A binder for this site on a bacterial nucleotidyltransferase domain-containing protein faces a mixed surface, where arginines and lysines lie among nonpolar and aromatic side chains. It has to cover the greasy parts while accommodating the charges.

Target sequence: MSTSRTAQLQPIQRPPVDEALIQEIVQRIVSAFHPRRIILFGSRARGVHKAESDVDLFVEMESDLHPIKRRTQIPRLFHRQWWSMDLVVKTPEEVARERNSLVSLVPQIEREGRVLHERSGGCPSGQRSHDSPRETT

Starting minibinder: SFKPLYKEFEKQFESAFKTYKKTKDKDLLYFLLDYGYSLLNNGGIYEYYEENREQIEDLYKKIDEIEEELDKN

Computed backbone of the complex, before any changes:
Amino acid sequence: MSTSRTAQLQPIQRPPVDEALIQEIVQRIVSAFHPRRIILFGSRARGVHKAESDVDLFVEMESDLHPIKRRTQIPRLFHRQWWSMDLVVKTPEEVARERNSLVSLVPQIEREGRVLHERSGGCPSGQRSHDSPRETT
Amino acid sequence: SFKPLYKEFEKQFESAFKTYKKTKDKDLLYFLLDYGYSLLNNGGIYEYYEENREQIEDLYKKIDEIEEELDKN
């Protein structure tokens, strides 16, 4: 506090964009939208990022919304983001169609990305409500 | 820098929203929504938040206006 006037003029220090933040972001998205997968891509997935690099996330989820609406719902989960974020949001059908597309990011994301979340089991075949995963914590 | 990017968004907002009012083409609102959120997710704004406070607050206000229009049938 000996230089409080000068310290008050310094830029506000932002928290780091670290693995703990990324895990919190993932959990917020999972809780809200129950996606099939979340994949980190870009420089952070390659381990060559700077502290201020984007959090580049691919989110695969079922949705009937307009593609832009799907993508813009995710930033609404967060208040006053101090990190930058780039989102690619696709339905499972879009992923299947784009997997071999030269103009889509999907092939590169699947090849080079780091999977942060994957929903276990897709189809509830052979499951009943009483035998469902609700018995697991 | 954020200010020139916001000035371009503001120009596009004024033009596209005016056209939307005449045509009711929701694709113009989706364009503006995506554009507005791309500015909010820009990595540079967190470092200069206080310098750009007025533009950032106006951006949120315009995004809310777009969202309100999209929520109407």
């Amino acid at each position: 506090m000996s230089t409080s006037r000068t310290a008050q003029l310094q830029p506000i220090q932002r928290p780091p964009v670290d693995e703990a933040l990324i895990q919190e972001i993932v959990q917020r998205i999972v809780s809200a939208f129950h996606p099939r997968r979340i994949i980190l891509f870009g420089s952070r997935a390659r381990g060559v990022h700077k502290a201020e690099s984007d959090v580049d996330l691919f989110v695969e989820m079922e949705s009937d919304l307009h593609p832009i609406k799907r993508r813009t719902q995710i930033p609404r989960l967060f208040h006053r983001q101090w990190w930058s974020m780039d989102l690619v949001v696709k339905t499972p059908e879009e992923v299947a169609r784009e997997r071999n597309s030269l103009v889509s990011l999907v092939p590169q994301i699947e090849r080079e990305g780091r999977v942060l979340h994957e929903r276990s089991g897709g189809c509830p075949s052979g499951q009943r409500s009483h035998d469902s995963p609700r018995e697991t914590t | 820098s954020f200010k020139p990017l916001y000035k371009e968004f503001e120009k596009q907002f004024e033009s596209a929203f005016k056209t939307y009012k005449k045509t009711k083409d929701k694709d113009l609102l989706y364009f503006l929504l995506d554009y507005g959120y791309s500015l909010l997710n820009n990595g540079g704004i967190y470092e200069y938040y206080e310098e750009n406070r007025e533009q950032i607050e106006d951006l949120y206000k315009k995004i809310d206006e777009i969202e309100e229009e999209l929520d109407k049938n």

All structures and binding outcomes here come from computation, and none from measurement. Each trial alters the baseline, the best design so far.

Problem: The binder's loop residue Asn41 hydrogen-bonds to the target's Gln81 and, backbone to backbone, to Met85. What does N41E do?

Solution: It is predicted to weaken binding. Glu41 forms a salt bridge with the target's Arg71, but loses both hydrogen bonds and sits near Asp86, whose like charge probably adds to the cost.

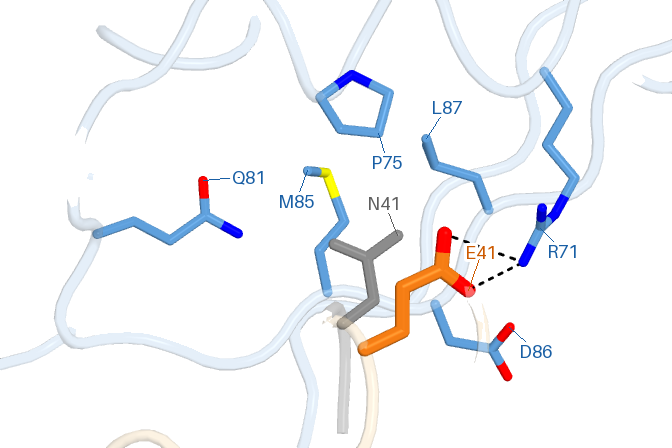
N41E near the target's Arg71, Gln81, Met85 and Asp86, with the old side chain gray, the new one orange and target residues blue. Each close-up shows one of several predicted models, with close polar atoms joined by dashes; the text follows the consensus of the predictions, so the two can differ.

Problem: Gly43, in the binder's third helix, only grazes the target's Ser84. How does G43P fare?

Solution: Computed binding goes up, and G43P joins the baseline. Pro43 nestles against the target's Arg14, Trp82, Trp83 and Ser84, its compact ring probably filling space that glycine leaves empty.

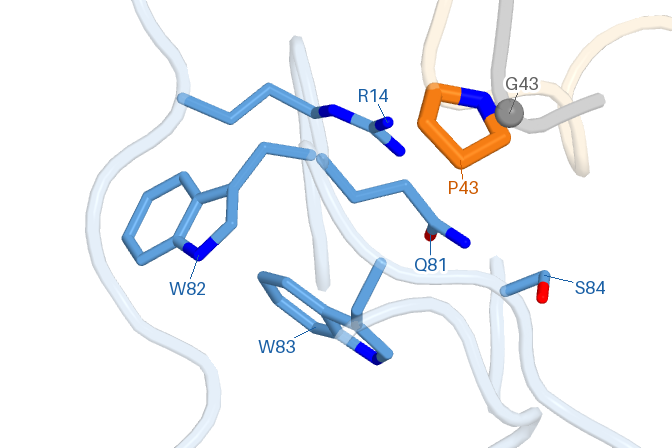
G43P with the target's Arg14, Trp82, Trp83 and Ser84.

Problem: The binder's Glu67 lies against the target's Arg76 and forms a salt bridge with it. What follows from shortening it with E67D?

Solution: The mutation is predicted to strengthen binding and is kept. Asp67 pairs with both Lys69 and Arg76 of the target, so the shorter chain may position its charge better.

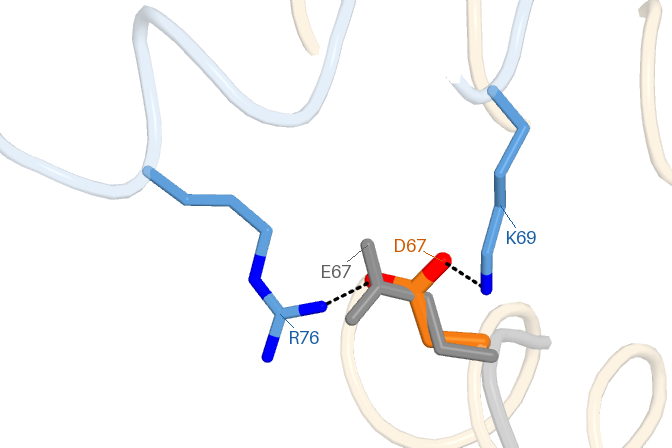
E67D with the target's Lys69 and Arg76.

Problem: The binder's Tyr30 rests on the target's His66 and Ile68, and Pro43 on Arg14, Trp82 and Trp83. What happens with Y30L and P43W together?

Solution: Computed binding drops sharply. Leu30 keeps both neighbors, but Trp43 finds no stable contact and the binder shifts. Tryptophan may be too bulky here, though either mutation could contribute.

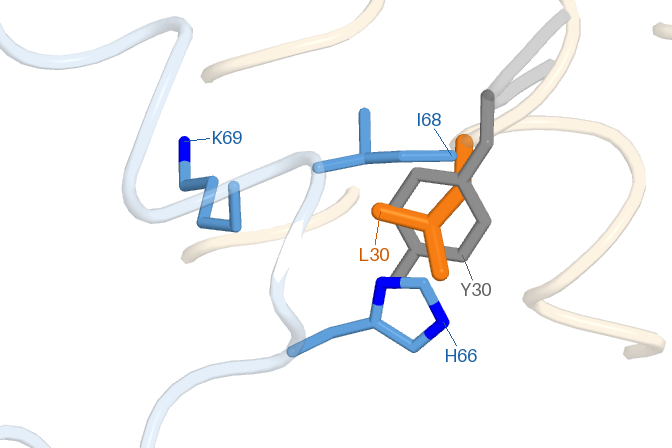
Y30L with the target's His66, Ile68 and Lys69.

Problem: What if P43K alone replaces the binder's proline beside the target's Arg14 and tryptophans?

Solution: Predicted binding is much weaker. Lys43 merely brushes the target's Asp54, and the binder's Tyr46 and Glu47 lose Arg14. A long, positive chain is probably a poor substitute for a snug ring.

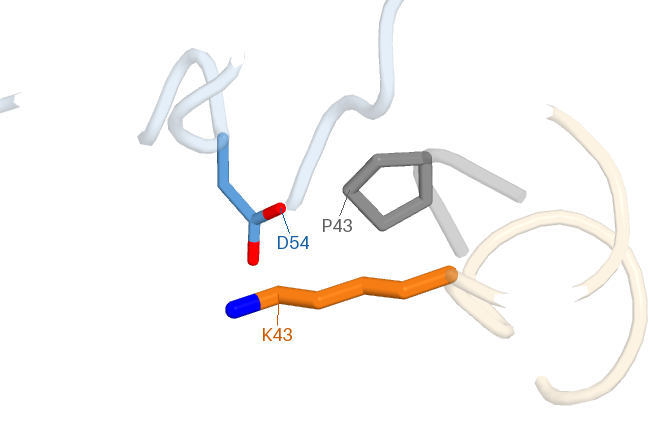
P43K with the target's Asp54.

Problem: Glu65, in the binder's third helix, has no lasting target contact. Does reversing its charge with E65K matter?

Solution: Computed binding is about the same, and the baseline stands. Lys65 also stays clear of the target, which likely explains the indifference.

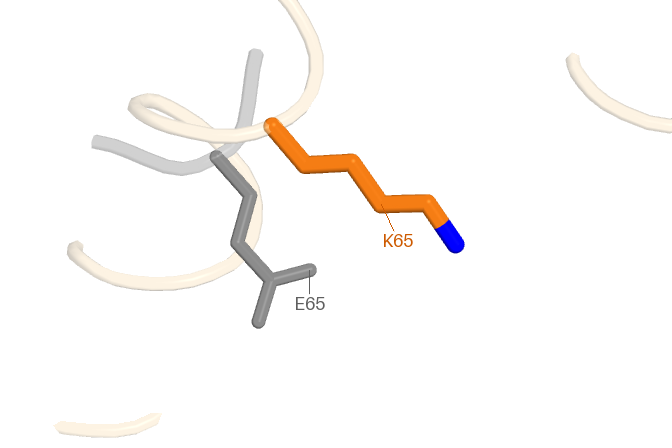
E65K, with no target residue close enough to draw.

Problem: Y30E puts an acid where the binder's second helix meets the target's His66 and Ile68. What is the effect?

Solution: Computed binding falls steeply, and the binder can no longer be placed with confidence. A carboxylate is presumably a poor cover for nonpolar Ile68.

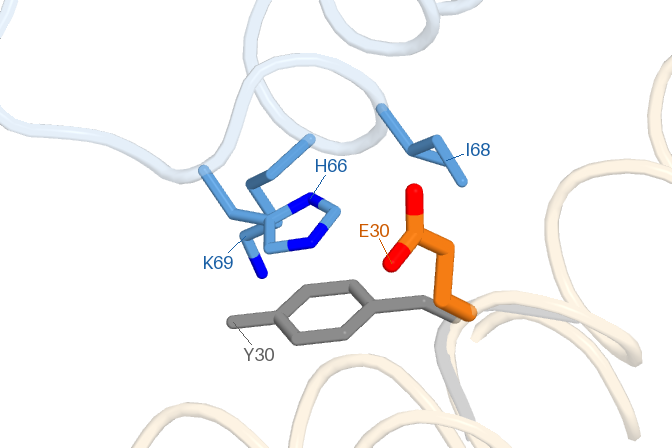
Y30E laid onto the baseline's pose, beside the target's His66, Ile68 and Lys69.

Problem: The binder's Tyr46 touches the target's Ile12, Arg14, Pro15, Arg80 and Trp82, close to Pro43's patch. How does Y46K fare with P43G?

Solution: The pair is predicted to weaken binding greatly. The binder moves, Gly43 has no stable partner, and Lys46 just skims the target's Ser84. Glycine has already ranked below proline, so the lysine's share is uncertain.

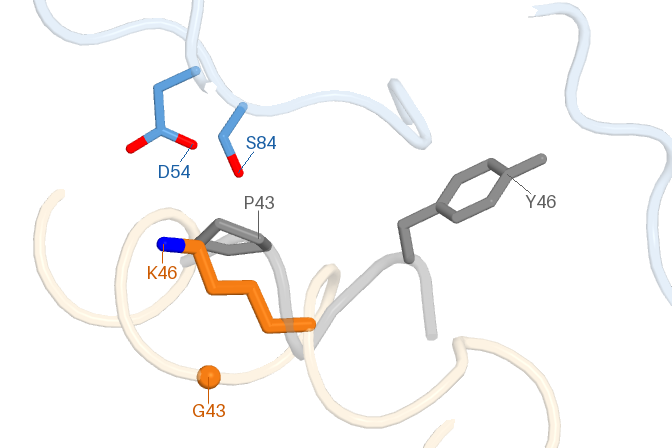
Y46K and P43G with the target's Asp54 and Ser84.

Problem: Tyr37, in the binder's second helix, lies across the target's Thr72, Pro75 and Arg76. What comes of Y37G?

Solution: Computed binding goes down a long way. Gly37 holds none of these contacts, the binder slides, and Pro43 loses its patch. The ring probably anchors the pose, and glycine may also loosen the helix.

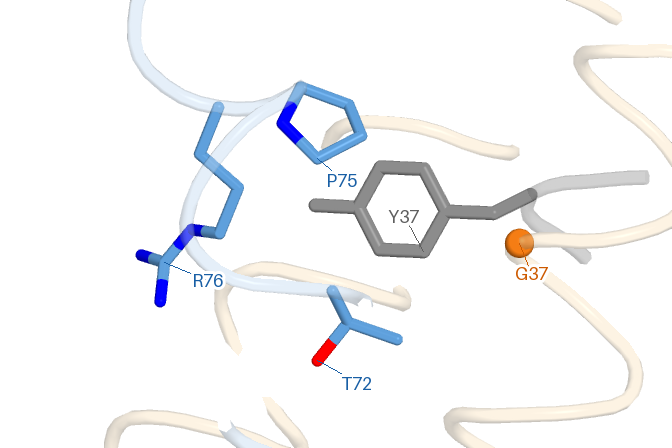
Y37G with the target's Thr72, Pro75 and Arg76.

Problem: The binder's Glu51 scarcely reaches the target's Leu9. What does E51Y do alongside Y30L, at the His66 and Ile68 patch?

Solution: Predicted binding weakens greatly. Tyr51 meets the target's Thr6 and Leu9 and Leu30 keeps its neighbors, but Pro43 loses Arg14 and Trp82. The new contacts may come at the expense of established ones, though neither mutation is tested alone.

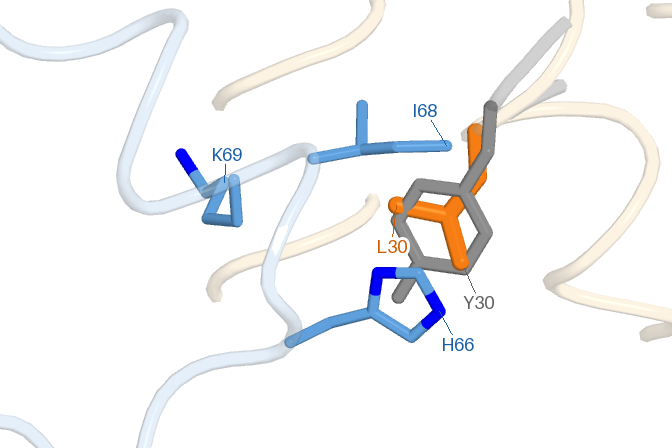
Y30L with the target's His66, Ile68 and Lys69.

Problem: The binder's Asn41 now touches the target's Ser84 and hydrogen-bonds to the Met85 backbone. How does the similarly sized N41D compare?

Solution: Computed binding is far lower. Asp41 retains both contacts, while the binder's Pro43 loses Trp83 and Tyr46 loses Arg14. Since glutamate also fares poorly, negative charge seems unwelcome here.

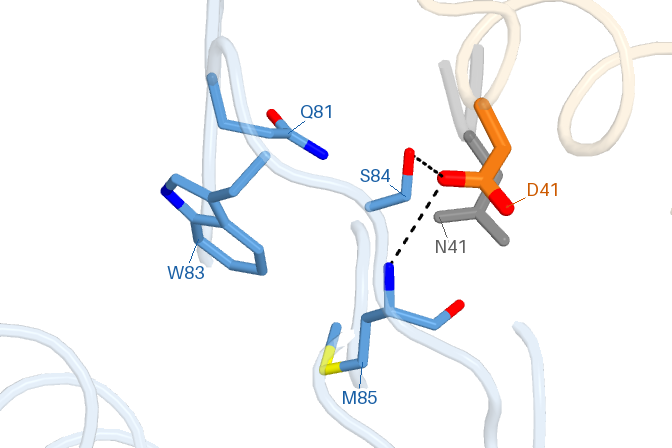
N41D with the target's Gln81, Trp83, Ser84 and Met85.

Problem: The binder's Tyr49 leans on the target's Arg80. What results from Y49E together with P43Q, at the tryptophan patch?

Solution: They are predicted to weaken binding. Gln43 makes no lasting contact and Glu49 hardly reaches Arg80. Lost packing at either position could be responsible.

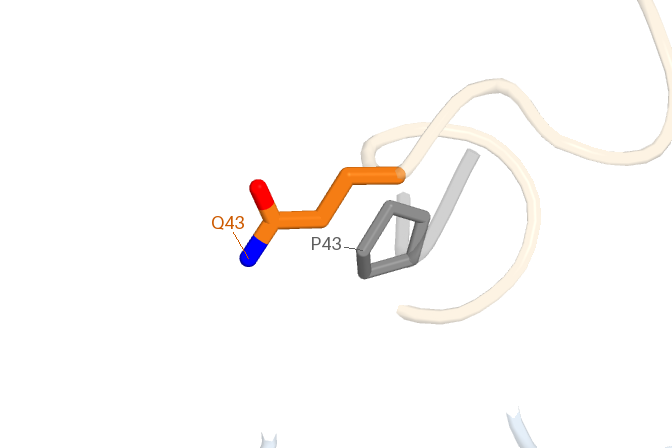
P43Q, with no target residue close enough to draw.

Problem: Y30F removes only the hydroxyl from the binder's ring on the target's His66 and Ile68. Does that matter?

Solution: Computed binding goes down. Phe30 touches the same two residues, so the contacts do not explain the loss.

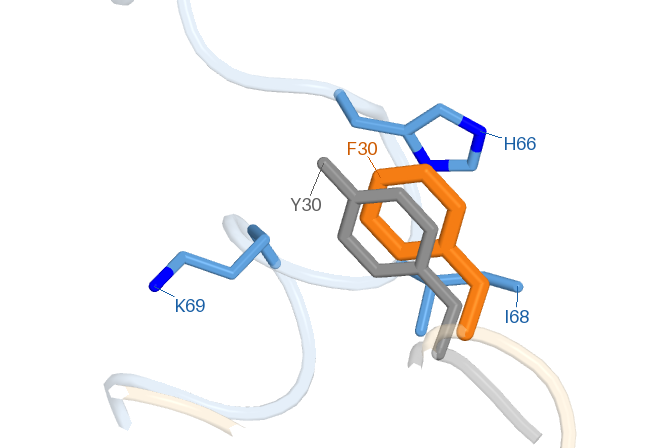
Y30F with the target's His66, Ile68 and Lys69.

Problem: The binder's Asp67 pairs with the target's Lys69 and Arg76. What does neutral D67Q do?

Solution: It is predicted to weaken binding greatly. Both salt bridges vanish, Gln67 only grazes the target's Arg5 and Arg76, and the binder shifts, taking Tyr30 off its patch. The charge likely helps hold the helices in place.

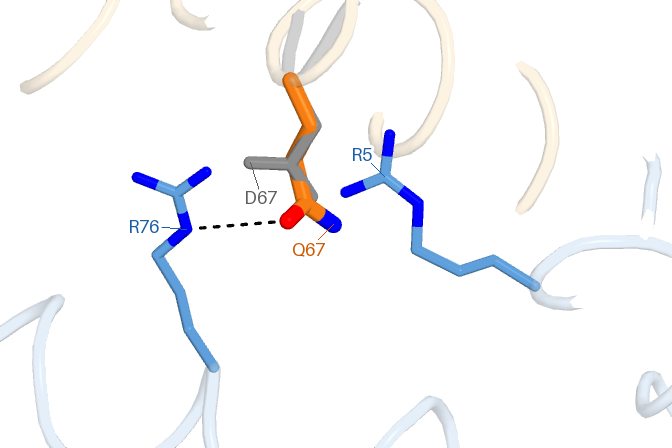
D67Q with the target's Arg5 and Arg76.

Problem: What does Y49E do by itself, replacing the binder's ring on the target's Arg80?

Solution: Computed binding declines. Glu49 forms a salt bridge with the target's Arg14 instead, and Pro43 loses Arg14, Trp82 and Trp83. The new charge pair apparently cannot repay the lost packing.

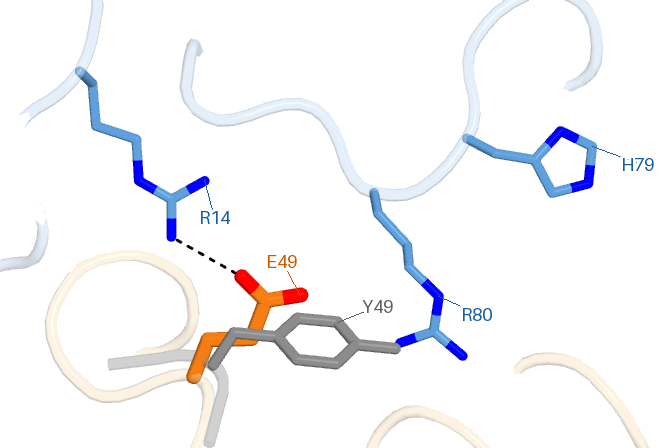
Y49E with the target's Arg14, His79 and Arg80.

Problem: Lys21, in the binder's first helix, has no stable target contact, while Tyr37 covers the target's Thr72, Pro75 and Arg76. How do K21Y and Y37W fare together?

Solution: Computed binding goes up, and both enter the baseline. Tyr21 stays off the target, Trp37 covers the same three residues, and the binder's Asp64 gains a salt bridge with Arg76. The broader ring is a plausible cause, but neither mutation is isolated.

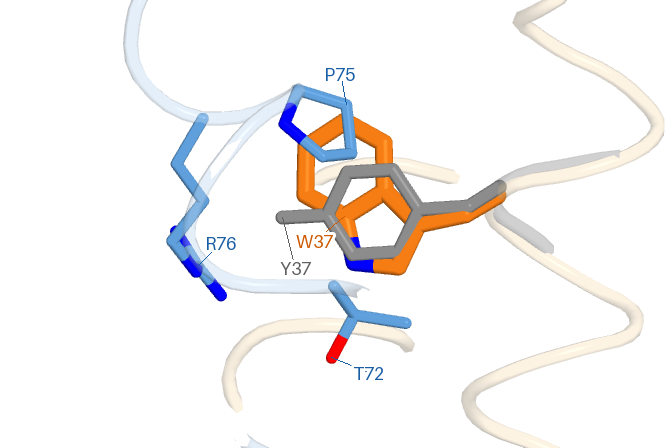
Y37W with the target's Thr72, Pro75 and Arg76.

Problem: Lys24, in a binder loop, makes no lasting contact with the target. What does K24G change?

Solution: Predicted binding holds about level, and the baseline is retained. Gly24 likewise stays off the interface, probably leaving little at stake.

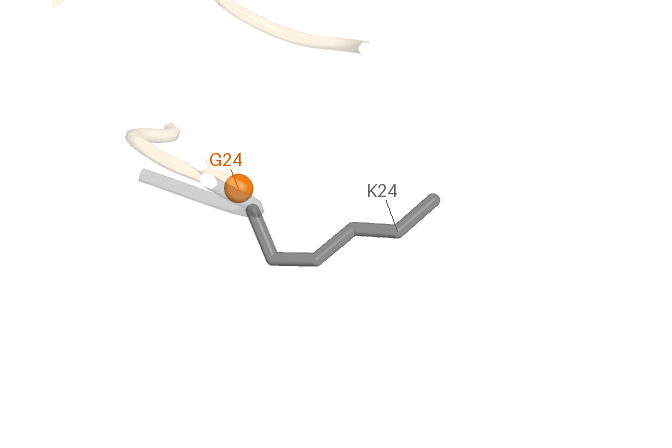
K24G, with no target residue close enough to draw.

The best design carries K21Y, Y37W, G43P and E67D. It has a confidently modelled interface and is predicted to bind much more strongly than the start.

Final sequence: SFKPLYKEFEKQFESAFKTYYKTKDKDLLYFLLDYGWSLLNNPGIYEYYEENREQIEDLYKKIDEIDEELDKN

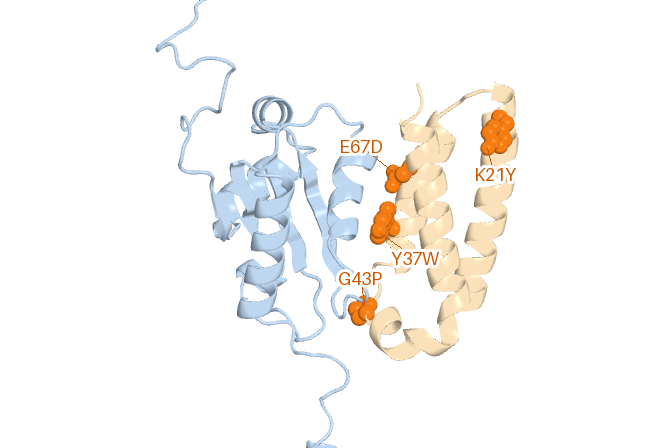
The final complex, with the target pale blue, the binder pale orange and side chains that differ from the start as orange spheres.

On the binder's second helix, the predictions favor tyrosine at 30 against the target's His66 and Ile68, and a large aromatic at 37 over Thr72, Pro75 and Arg76. Between them, Leu33 and Asp34, both untested, add packing and a salt bridge to Arg71. In the loop, they favor neutral asparagine at 41 beside the target's Met85 backbone.

On the third helix, they favor proline at 43 against the target's Arg14, Trp82 and Trp83, tyrosine at 49 on Arg80, and a short acid at 67 for Lys69 and Arg76. Tyr46 makes broad contacts and looks worth keeping, though it is never changed alone.

The predictions argue against acids at 30, 41 and 49, long or bulky side chains at 43, glycine at 37 and loss of the charge at 67. Even on this positive surface, an added salt bridge tends to lose out when it displaces close packing or hydrogen bonds.